Shaping an antibody against a Pseudomonas phosphopantetheine-binding protein

The starting design is an antibody Fv whose third heavy-chain binding loop, CDR-H3, rests on a short loop of a Pseudomonas phosphopantetheine-binding protein, while its other loops reach the surrounding helices. All structures and changes in binding described here are computational predictions, not experimental observations.

Target sequence: MNTEITKRVFAIVRNHLPADSFATAFDSDTELQTLGLDSLAVAGVIVSLEETFGLRFPSQRITRQTFESVRTICAAIEDLVVAASAASQP

Starting design: VH: QVQLQETGGGLVQPGASMKLSCKASGFSYSFLPMYWVRQRPGQGLEWVAWINPSGKKTDYNDKVKGRATITRDTSSNTAYLQMSSLTSEDTAVYYCARGALFLPYWGQGTTVTVSS VL: DIVLTQTPLTLPVSPGQRATISCRASQSLSDGGSSALQWYQQKPGQPPKLLVYWATRLASGVPARFSGSGSGTDFTLTIHPVEPEDFATYFCQQSLNPRFTFGGGTKLEIK

Predicted starting complex, target first:
């Protein structure tokens, strides 16, 4: 997992958590639901991720599993970047 | 803060070669594709070259194919564009840019002037 | 390559008026329910700045007076009302693949 990408995803997620959760330390494996990440916050995270990385989250990737933790979000972003490169057709 | 900085521009003679560099700070380039886009004086934007995150796939505008090489060095967060056999048609501001499917991050550009 | 044709080349408007810039693609830009078309603003001496992505979504910090619309092959950037800082050149860009192409640009000029 790229460290800079993880730092960026942490920052985006942290900005969409409730204010009291913002001070709570969490790691890449922490379940984001336990920190108060609701469906409205997930929508905001998606918009921020798409703009930050210049990518698109297809609807089939917008699942509870994808947004379970920072680690699962980063994995999805890596997959989407690979798919975008392959779209030029290998 | 993602910042891209191009270097290597300047005045060159027709038929010469150039090597442009694009160094990133803040955001890793090992994950995202890199693009070179140029803009001739008073004209629009023209894609020049693209390299995928692994560096194994590249593609070039037909106007530069055969005389351009894009490479990347992930250890230094730097991408390069080499071009040979330069002509006045290559006079432009050269931008590096990053993104997967669109380009949120652009450098400030470096100017290449090809004149005798 | 996908050709993007922008009209008009030059668009004189007065502050407070509506500006409408068109981009036509040589093939459909539809990609899974959204359109792979972006708009950039460029002021003299500066790099392009992303305004709109996926045809309709405003980038962070872009004022609500900017809007993108369209689908398929026909796309529009609208500025209403035009402000003095909006006088610049605007480019559309397609991203169906890494061989990005750009429209020729539309220069928004003070009337």
């Amino acid at each position: 997992m790229n460290t800079e990408i993880t730092k960026r995803v942490f920052a985006i997620v942290r900005n969409h958590l409730p204010a009291d959760s913002f001070a709570t330390a969490f790691d890449s494996d922490t379940e984001l639901q336990t920190l108060g990440l609701d469906s409205l916050a997930v929508a905001g995270v998606i918009v921020s991720l798409e703009e930050t990385f210049g990518l698109r989250f297809p609807s089939q990737r917008i699942t509870r599993q994808t947004f379970e933790s920072v680690r699962t979000i980063c994995a999805a972003i890596e997959d989407l970047v690979v798919a975008a490169s392959a779209a030029s057709q290998p | 803060q993602v910042q891209l900085q191009e270097t290597g521009g300047g005045l060159v003679q027709p038929g010469a070669s150039m090597k442009l560099s694009c160094k990133a700070s803040g955001f890793s380039y090992s994950f995202l594709p890199m693009y070179w886009v140029r803009q001739r004086p008073g004209q629009g934007l023209e894609w020049v070259a693209w390299i995928n995150p692994s560096g194994k796939k590249t593609d070039y505008n037909d106007k530069v194919k055969g005389r351009a090489t894009i490479t990347r060095d992930t250890s230094s967060n730097t991408a390069y564009l080499q071009m040979s056999s330069l002509t006045s048609e290559d006079t432009a501001v050269y931008y590096c840019a990053r993104g997967a499917l669109f380009l949120p991050y652009w450098g400030q550009g470096t100017t290449v002037t090809v004149s005798s | 390559d996908i050709v993007l044709t922008q009209t008009p080349l030059t668009l004189p408007v007065s502050p407070g008026q509506r500006a409408t810039i068109s981009c036509r693609a040589s093939q459909s830009l539809s990609d899974g329910g959204s359109s792979a078309l972006q708009w950039y603003q460029q002021k003299p001496g500066q790099p392009p700045k992303l305004l709109v992505y996926w045809a309709t979504r405003l980038a962070s910090g872009v004022p609500a007076r900017f809007s993108g619309s369209g689908s398929g092959t026909d796309f529009t950037l609208t500025i209403h009302p035009v402000e003095p800082e909006d006088f610049a050149t605007y480019f559309c860009q397609q991203s169906l693949n890494p061989r990005f192409t750009f429209g020729g640009g539309t220069k928004l000029e003070i009337k």

Binder residues carry H: or L: for the heavy or light chain, and target residues have no prefix. Numbering runs sequentially along each chain.

At the centre, the backbones of H:Ala100, H:Leu101 and H:Phe102 hydrogen-bond to the backbone of Gly54, and H:Tyr105 bonds to that of Thr52. On one flank, H:Phe31 and H:Leu32 lie against Phe53. On the other, L:Arg57 forms a salt bridge with Glu50, and L:Ser60 hydrogen-bonds to Glu51. This design is the first running best.

What happens when CDR-H3 takes H:Leu101Glu, H:Phe102Tyr and H:Tyr105Phe together? The mutant is predicted to bind worse. Its placement is too uncertain to show new contacts. Glutamate puts a charge where leucine touched nonpolar Leu55 and Ala84, and H:Phe105 lacks the hydroxyl that bonded to Thr52. Either could hurt, as could the added hydroxyl near Gly54.

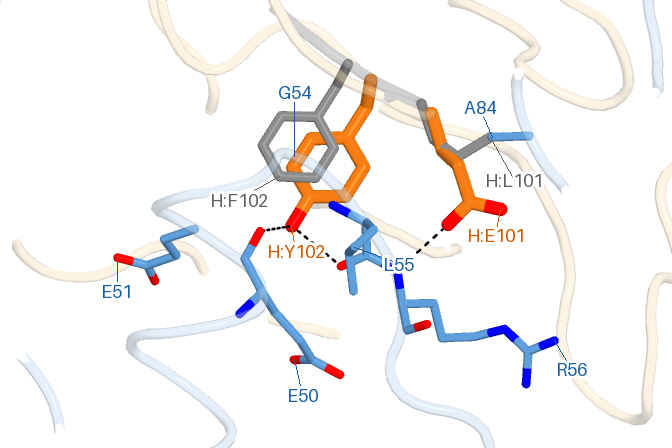
H:Phe102Tyr and H:Leu101Glu, with old side chains gray, new ones orange, and target residues including Gly54, Leu55 and Ala84 blue. The close-ups each come from a single predicted structure, whose polar contacts are dashed; the text goes by what most predictions agree on, which may be fewer bonds.

How does H:Phe27Lys fare in CDR-H1? It is predicted to bind worse. Lysine lies against Arg8 as the ring did, but brings two positive charges together, so repulsion is a likely cause. H:Ala100 also loses contact with Leu55.

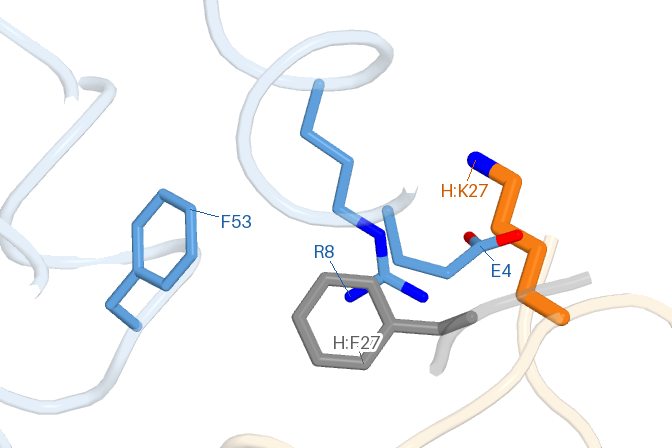
H:Phe27Lys beside the target's Glu4, Arg8 and Phe53.

What about H:Phe27Met and H:Ser28Glu combined with H:Phe102Tyr? This mutant is predicted to bind far worse, and has no reliable pose. The serine grazed Glu4, so a glutamate there may be repelled, but the side chains on Arg8 and Gly54 change too, leaving the cause open.

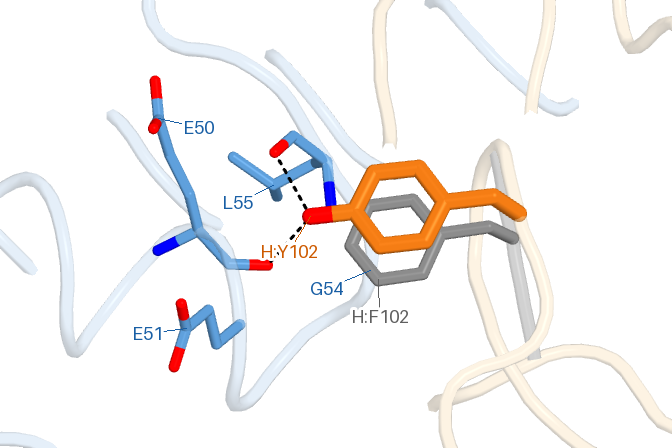
H:Phe102Tyr with the target's Glu50, Glu51, Gly54 and Leu55.

Does the interface accept H:Pro104Leu, L:Ser60Arg and L:Leu96Ile? The combination is predicted to bind far worse, and its contacts cannot be read with confidence. Proline rested on Gly54 and serine bonded to Glu51, while L:Leu96 only brushed Ala87. Larger side chains may crowd the first two sites, even though arginine's charge complements Glu51.

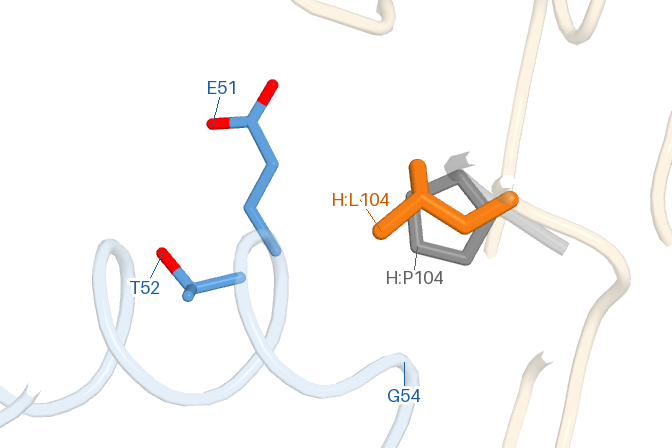
H:Pro104Leu near the target's Glu51, Thr52 and Gly54.

What follows from H:Leu32Ala, H:Tyr105Lys and L:Gly33Leu? Again the mutant is predicted to bind far worse, with no dependable placement. Alanine offers Phe53 less nonpolar surface, and lysine lacks the ring that covered Thr52. Both are plausible costs, though the glycine beside Arg56 may matter too.

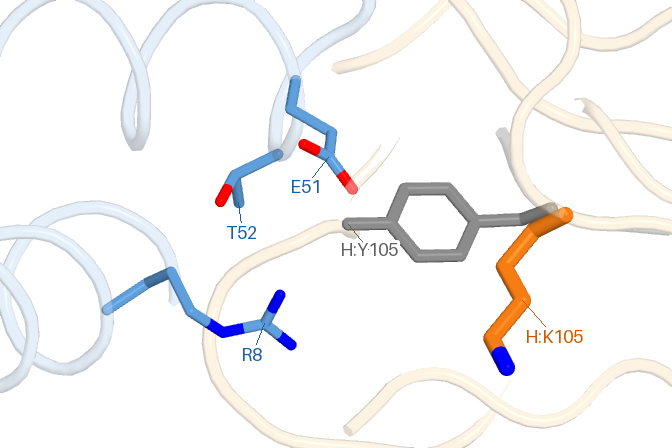
H:Tyr105Lys laid onto the earlier design's pose, with the target's Arg8, Glu51 and Thr52.

How do H:Asn52Asp and H:Lys57Phe in CDR-H2 work with L:Ser60Glu in CDR-L2? This design is predicted to bind worse. Aspartate skims Ser85 as asparagine did, and phenylalanine gains contact with Gln89. However, L:Glu60 keeps only the backbone bond to Glu51, trading serine's side-chain bond for a like charge, and L:Ser34 loses its bond to Arg56. These costs may outweigh the gains.

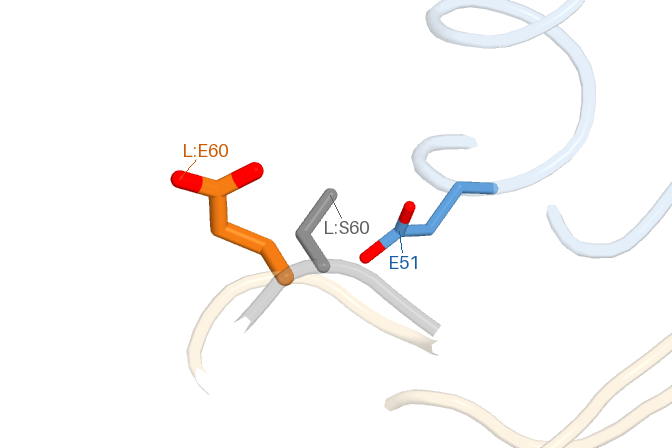
L:Ser60Glu next to the target's Glu51.

Does removing a hydroxyl with H:Tyr29Phe matter? The mutant is predicted to bind about as well as the running best and is not kept. This CDR-H1 tyrosine had no lasting target contact, and phenylalanine merely grazes Glu4, so the hydroxyl seems dispensable.

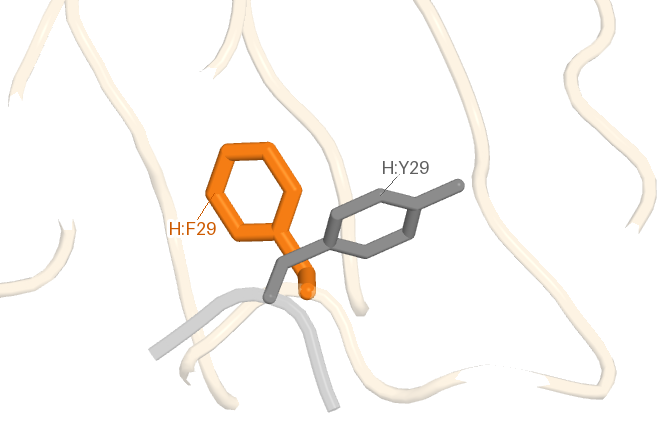
H:Tyr29Phe, with no target residue close enough to be drawn.

What do H:Tyr105Ala, L:Asp31Thr and L:Gly33Leu do? They give a design predicted to bind worse. Alanine loses both the packing and the hydrogen bond at Thr52. That is the clearest structural loss, since the two CDR-L1 residues only brushed Arg56, but its effect is not isolated.

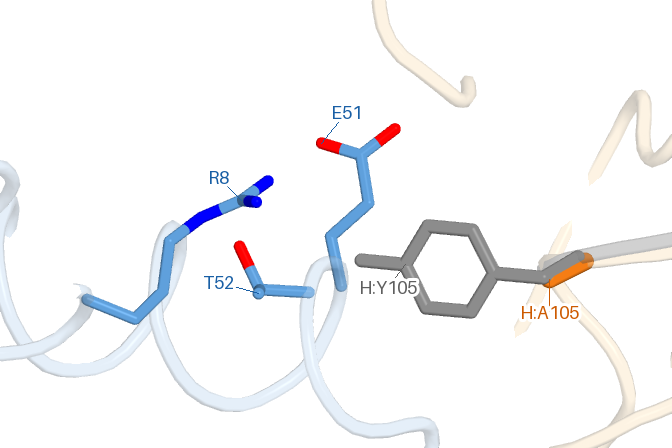
H:Tyr105Ala with the target's Arg8, Glu51 and Thr52.

What if CDR-H1 gains a charge through H:Gly26Arg? Predicted binding is essentially unchanged, and the running best stays. Neither residue holds a contact with the target. H:Phe27 comes away from Arg8, which suggests that this packing contributes little.

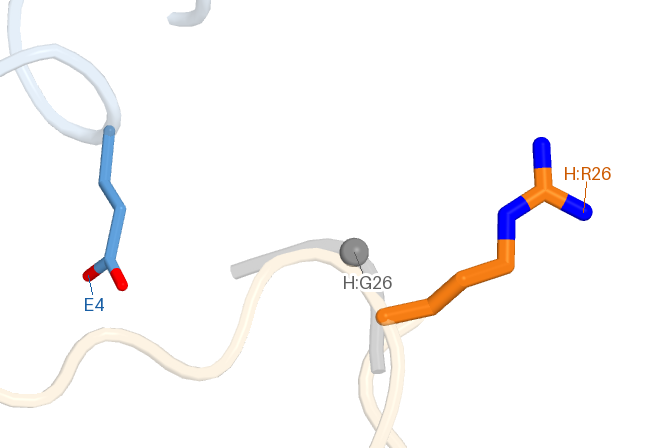
H:Gly26Arg and the target's Glu4.

How does CDR-H3 respond to H:Tyr105Pro alone? The mutant is predicted to bind far worse and cannot be placed reliably. Proline removes the ring and hydroxyl that engaged Thr52. It also restricts the backbone, which may explain a steeper fall than in the mutant with alanine here.

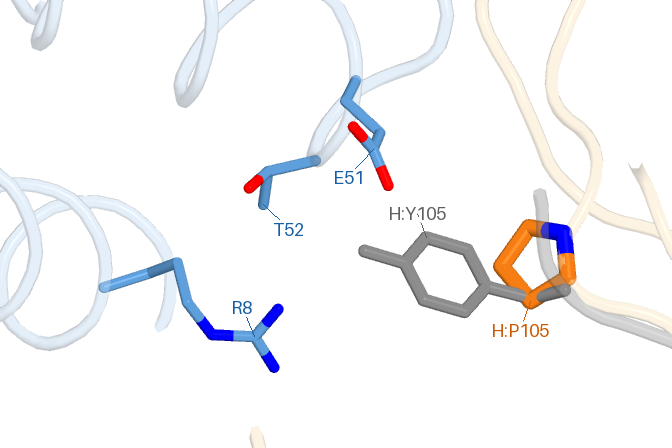
H:Tyr105Pro laid onto the earlier design's pose, near the target's Arg8, Glu51 and Thr52.

What comes of H:Pro53Leu, H:Gly99Phe and L:Ser60Leu? The result is predicted to bind far worse, with its pose unresolved. Leucine cannot make serine's side-chain bond to Glu51, and a ring replacing glycine may crowd Phe53 and Gly54. Losing the proline near Val81 and Ser85 could also reshape CDR-H2.

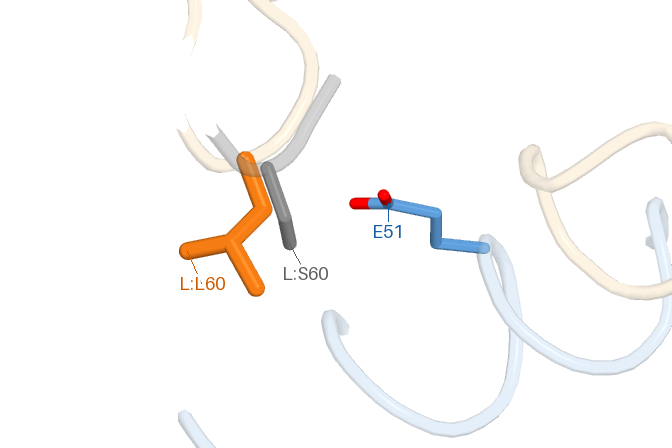
L:Ser60Leu laid onto the earlier design's pose, beside the target's Glu51.

How do H:Phe31Ile, L:Gly32Leu and the framework replacement L:Tyr53Arg fare? This mutant is predicted to bind worse. Isoleucine still meets Ile5 and Phe53, and leucine keeps the backbone bond to Arg56. Where tyrosine leaned on Glu51, arginine forms salt bridges with Glu50 and Glu51. Although H:Ala100 loses Leu55, the contacts do not readily explain the decline.

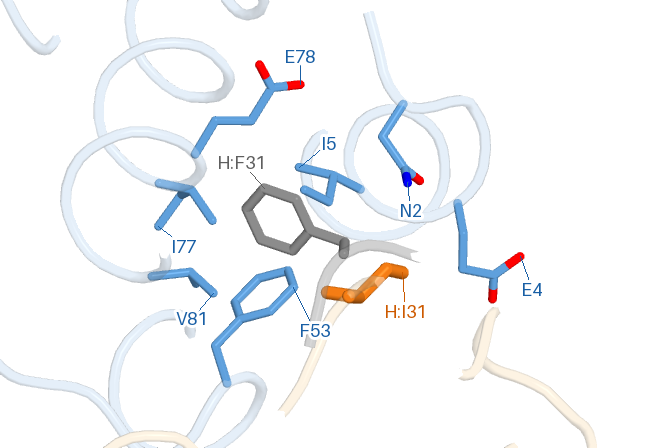
H:Phe31Ile among target residues including Glu4, Ile5 and Phe53.

Can one nonpolar side chain stand in for another in H:Phe102Leu? The mutant is predicted to bind far worse, and no trustworthy pose emerges. Phenylalanine both covered Gly54 and bonded to it through the backbone. Leucine has the same backbone groups, so the ring's shape probably helps seat the loop. Both mutants with tyrosine here also declined, though with other replacements present.

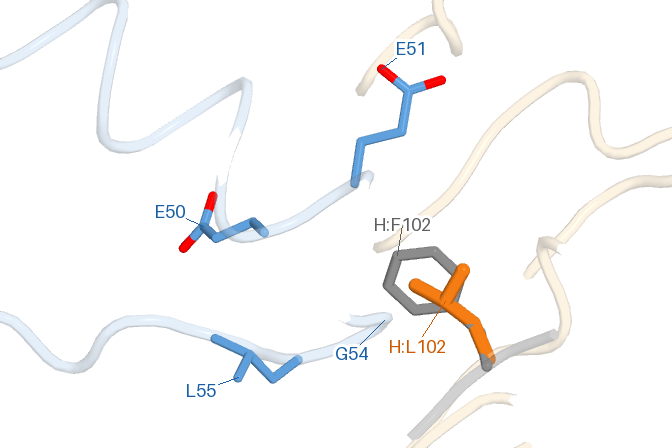
H:Phe102Leu with the target's Glu50, Glu51, Gly54 and Leu55.

What happens when H:Tyr29Phe joins L:Tyr53Trp and L:Pro98Leu? This mutant is predicted to bind better and becomes the running best, carrying all three forward. The broader tryptophan ring keeps contact with Glu51 and reaches Val47 on the same helix. In CDR-L3, where proline had no stable contact, leucine rests against Ser88 and bonds to it through the backbone. H:Trp50 also gains Gln89, while L:Ser34 loses its bond to Arg56. Since H:Tyr29Phe alone was neutral, the light-chain pair probably supplies the gain, though their shares cannot be separated.

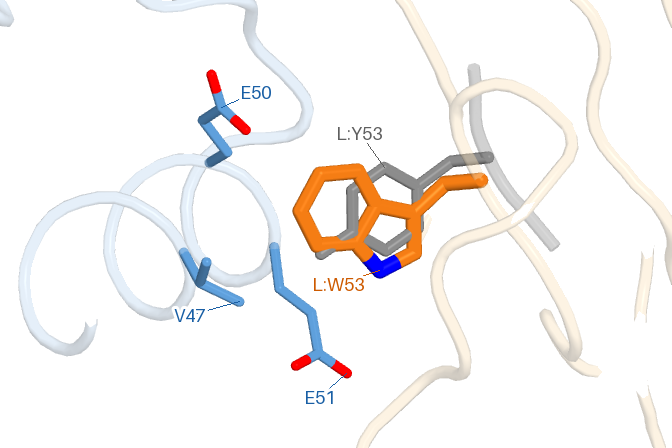
L:Tyr53Trp beside the target's Val47, Glu50 and Glu51.

On this background, what does H:Pro33Ile do in CDR-H1? The mutant is predicted to bind better and takes over as the running best. Proline only skimmed Val81 and Ser85, whereas isoleucine sits against Ser85. H:Pro53 now meets Val81, L:Leu98 reaches Ser85, and H:Phe102 touches Glu51. A closer fit along the target's last helix plausibly outweighs the loss of H:Leu101's contact with Leu55 and L:Asp31's backbone bond to Arg56.

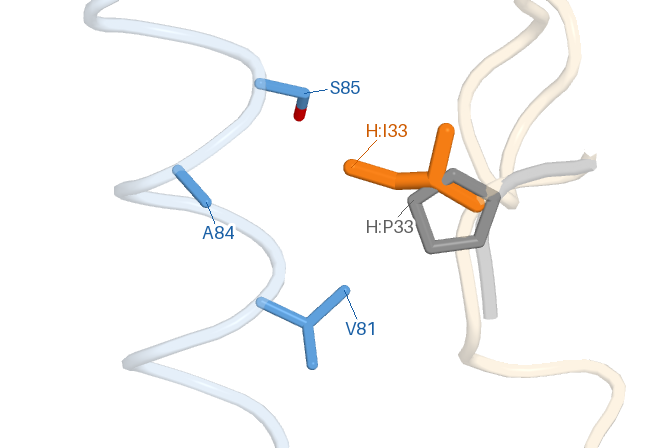
H:Pro33Ile with the target's Val81, Ala84 and Ser85.

Does removing a CDR-H2 charge with H:Asp59Ser make a difference? The mutant is predicted to bind about equally well and is not adopted. H:Leu101 regains Leu55, but neither aspartate nor serine steadily touches the target, which may be why so little changes.

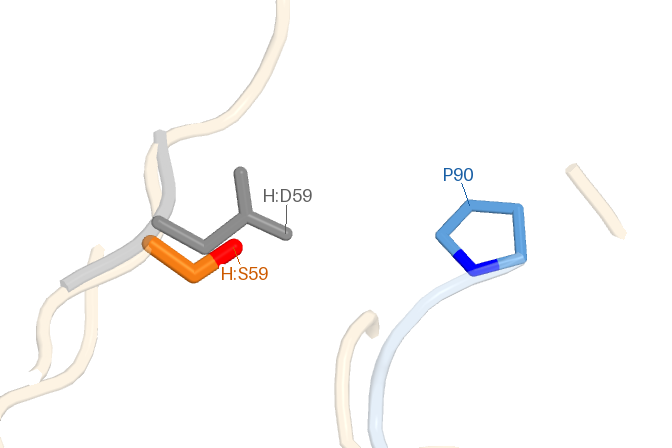
H:Asp59Ser and the target's Pro90.

The best design overall carries H:Tyr29Phe, H:Pro33Ile, L:Tyr53Trp and L:Pro98Leu. It is predicted to bind far better than the starting design, with moderate confidence in its modelled interface.

Final design: VH: QVQLQETGGGLVQPGASMKLSCKASGFSFSFLIMYWVRQRPGQGLEWVAWINPSGKKTDYNDKVKGRATITRDTSSNTAYLQMSSLTSEDTAVYYCARGALFLPYWGQGTTVTVSS VL: DIVLTQTPLTLPVSPGQRATISCRASQSLSDGGSSALQWYQQKPGQPPKLLVWWATRLASGVPARFSGSGSGTDFTLTIHPVEPEDFATYFCQQSLNLRFTFGGGTKLEIK

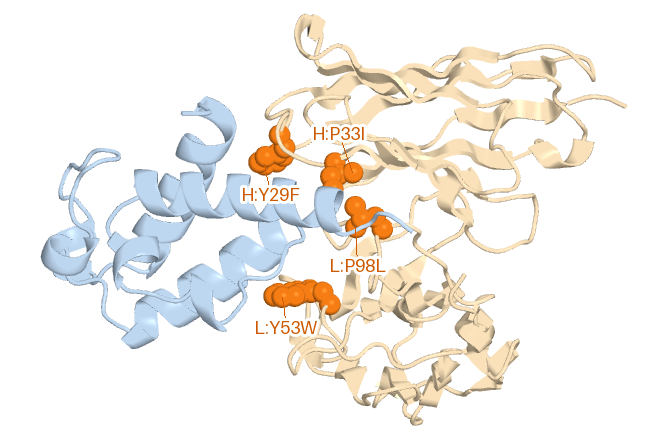
The whole final complex, with the target pale blue, the binder pale orange, and side chains that differ from the start as orange spheres.

Against this target, the predictions favor a CDR-H3 that keeps the backbones of H:Ala100, H:Leu101 and H:Phe102 paired with Gly54, supported by the H:Phe102 ring and by H:Tyr105 on Thr52. Around that centre, the best design retains nonpolar H:Phe31 and H:Leu32 on Phe53, positive L:Arg57 opposite Glu50, and small, polar L:Ser60 at Glu51, though none of these four is tested alone. The predicted gains come with added packing: branched, nonpolar H:Ile33 at Ser85 and, taken together, the broad ring of L:Trp53 at Val47 and Glu51 and nonpolar L:Leu98 at Ser85 and Ser88.

The predictions argue against leucine in place of H:Phe102, proline in place of H:Tyr105, and a positive charge facing Arg8. Less directly, they discourage large or acidic replacements for L:Ser60 and extra bulk beside Gly54. New salt bridges to Glu50 and Glu51 do not ensure better predicted binding.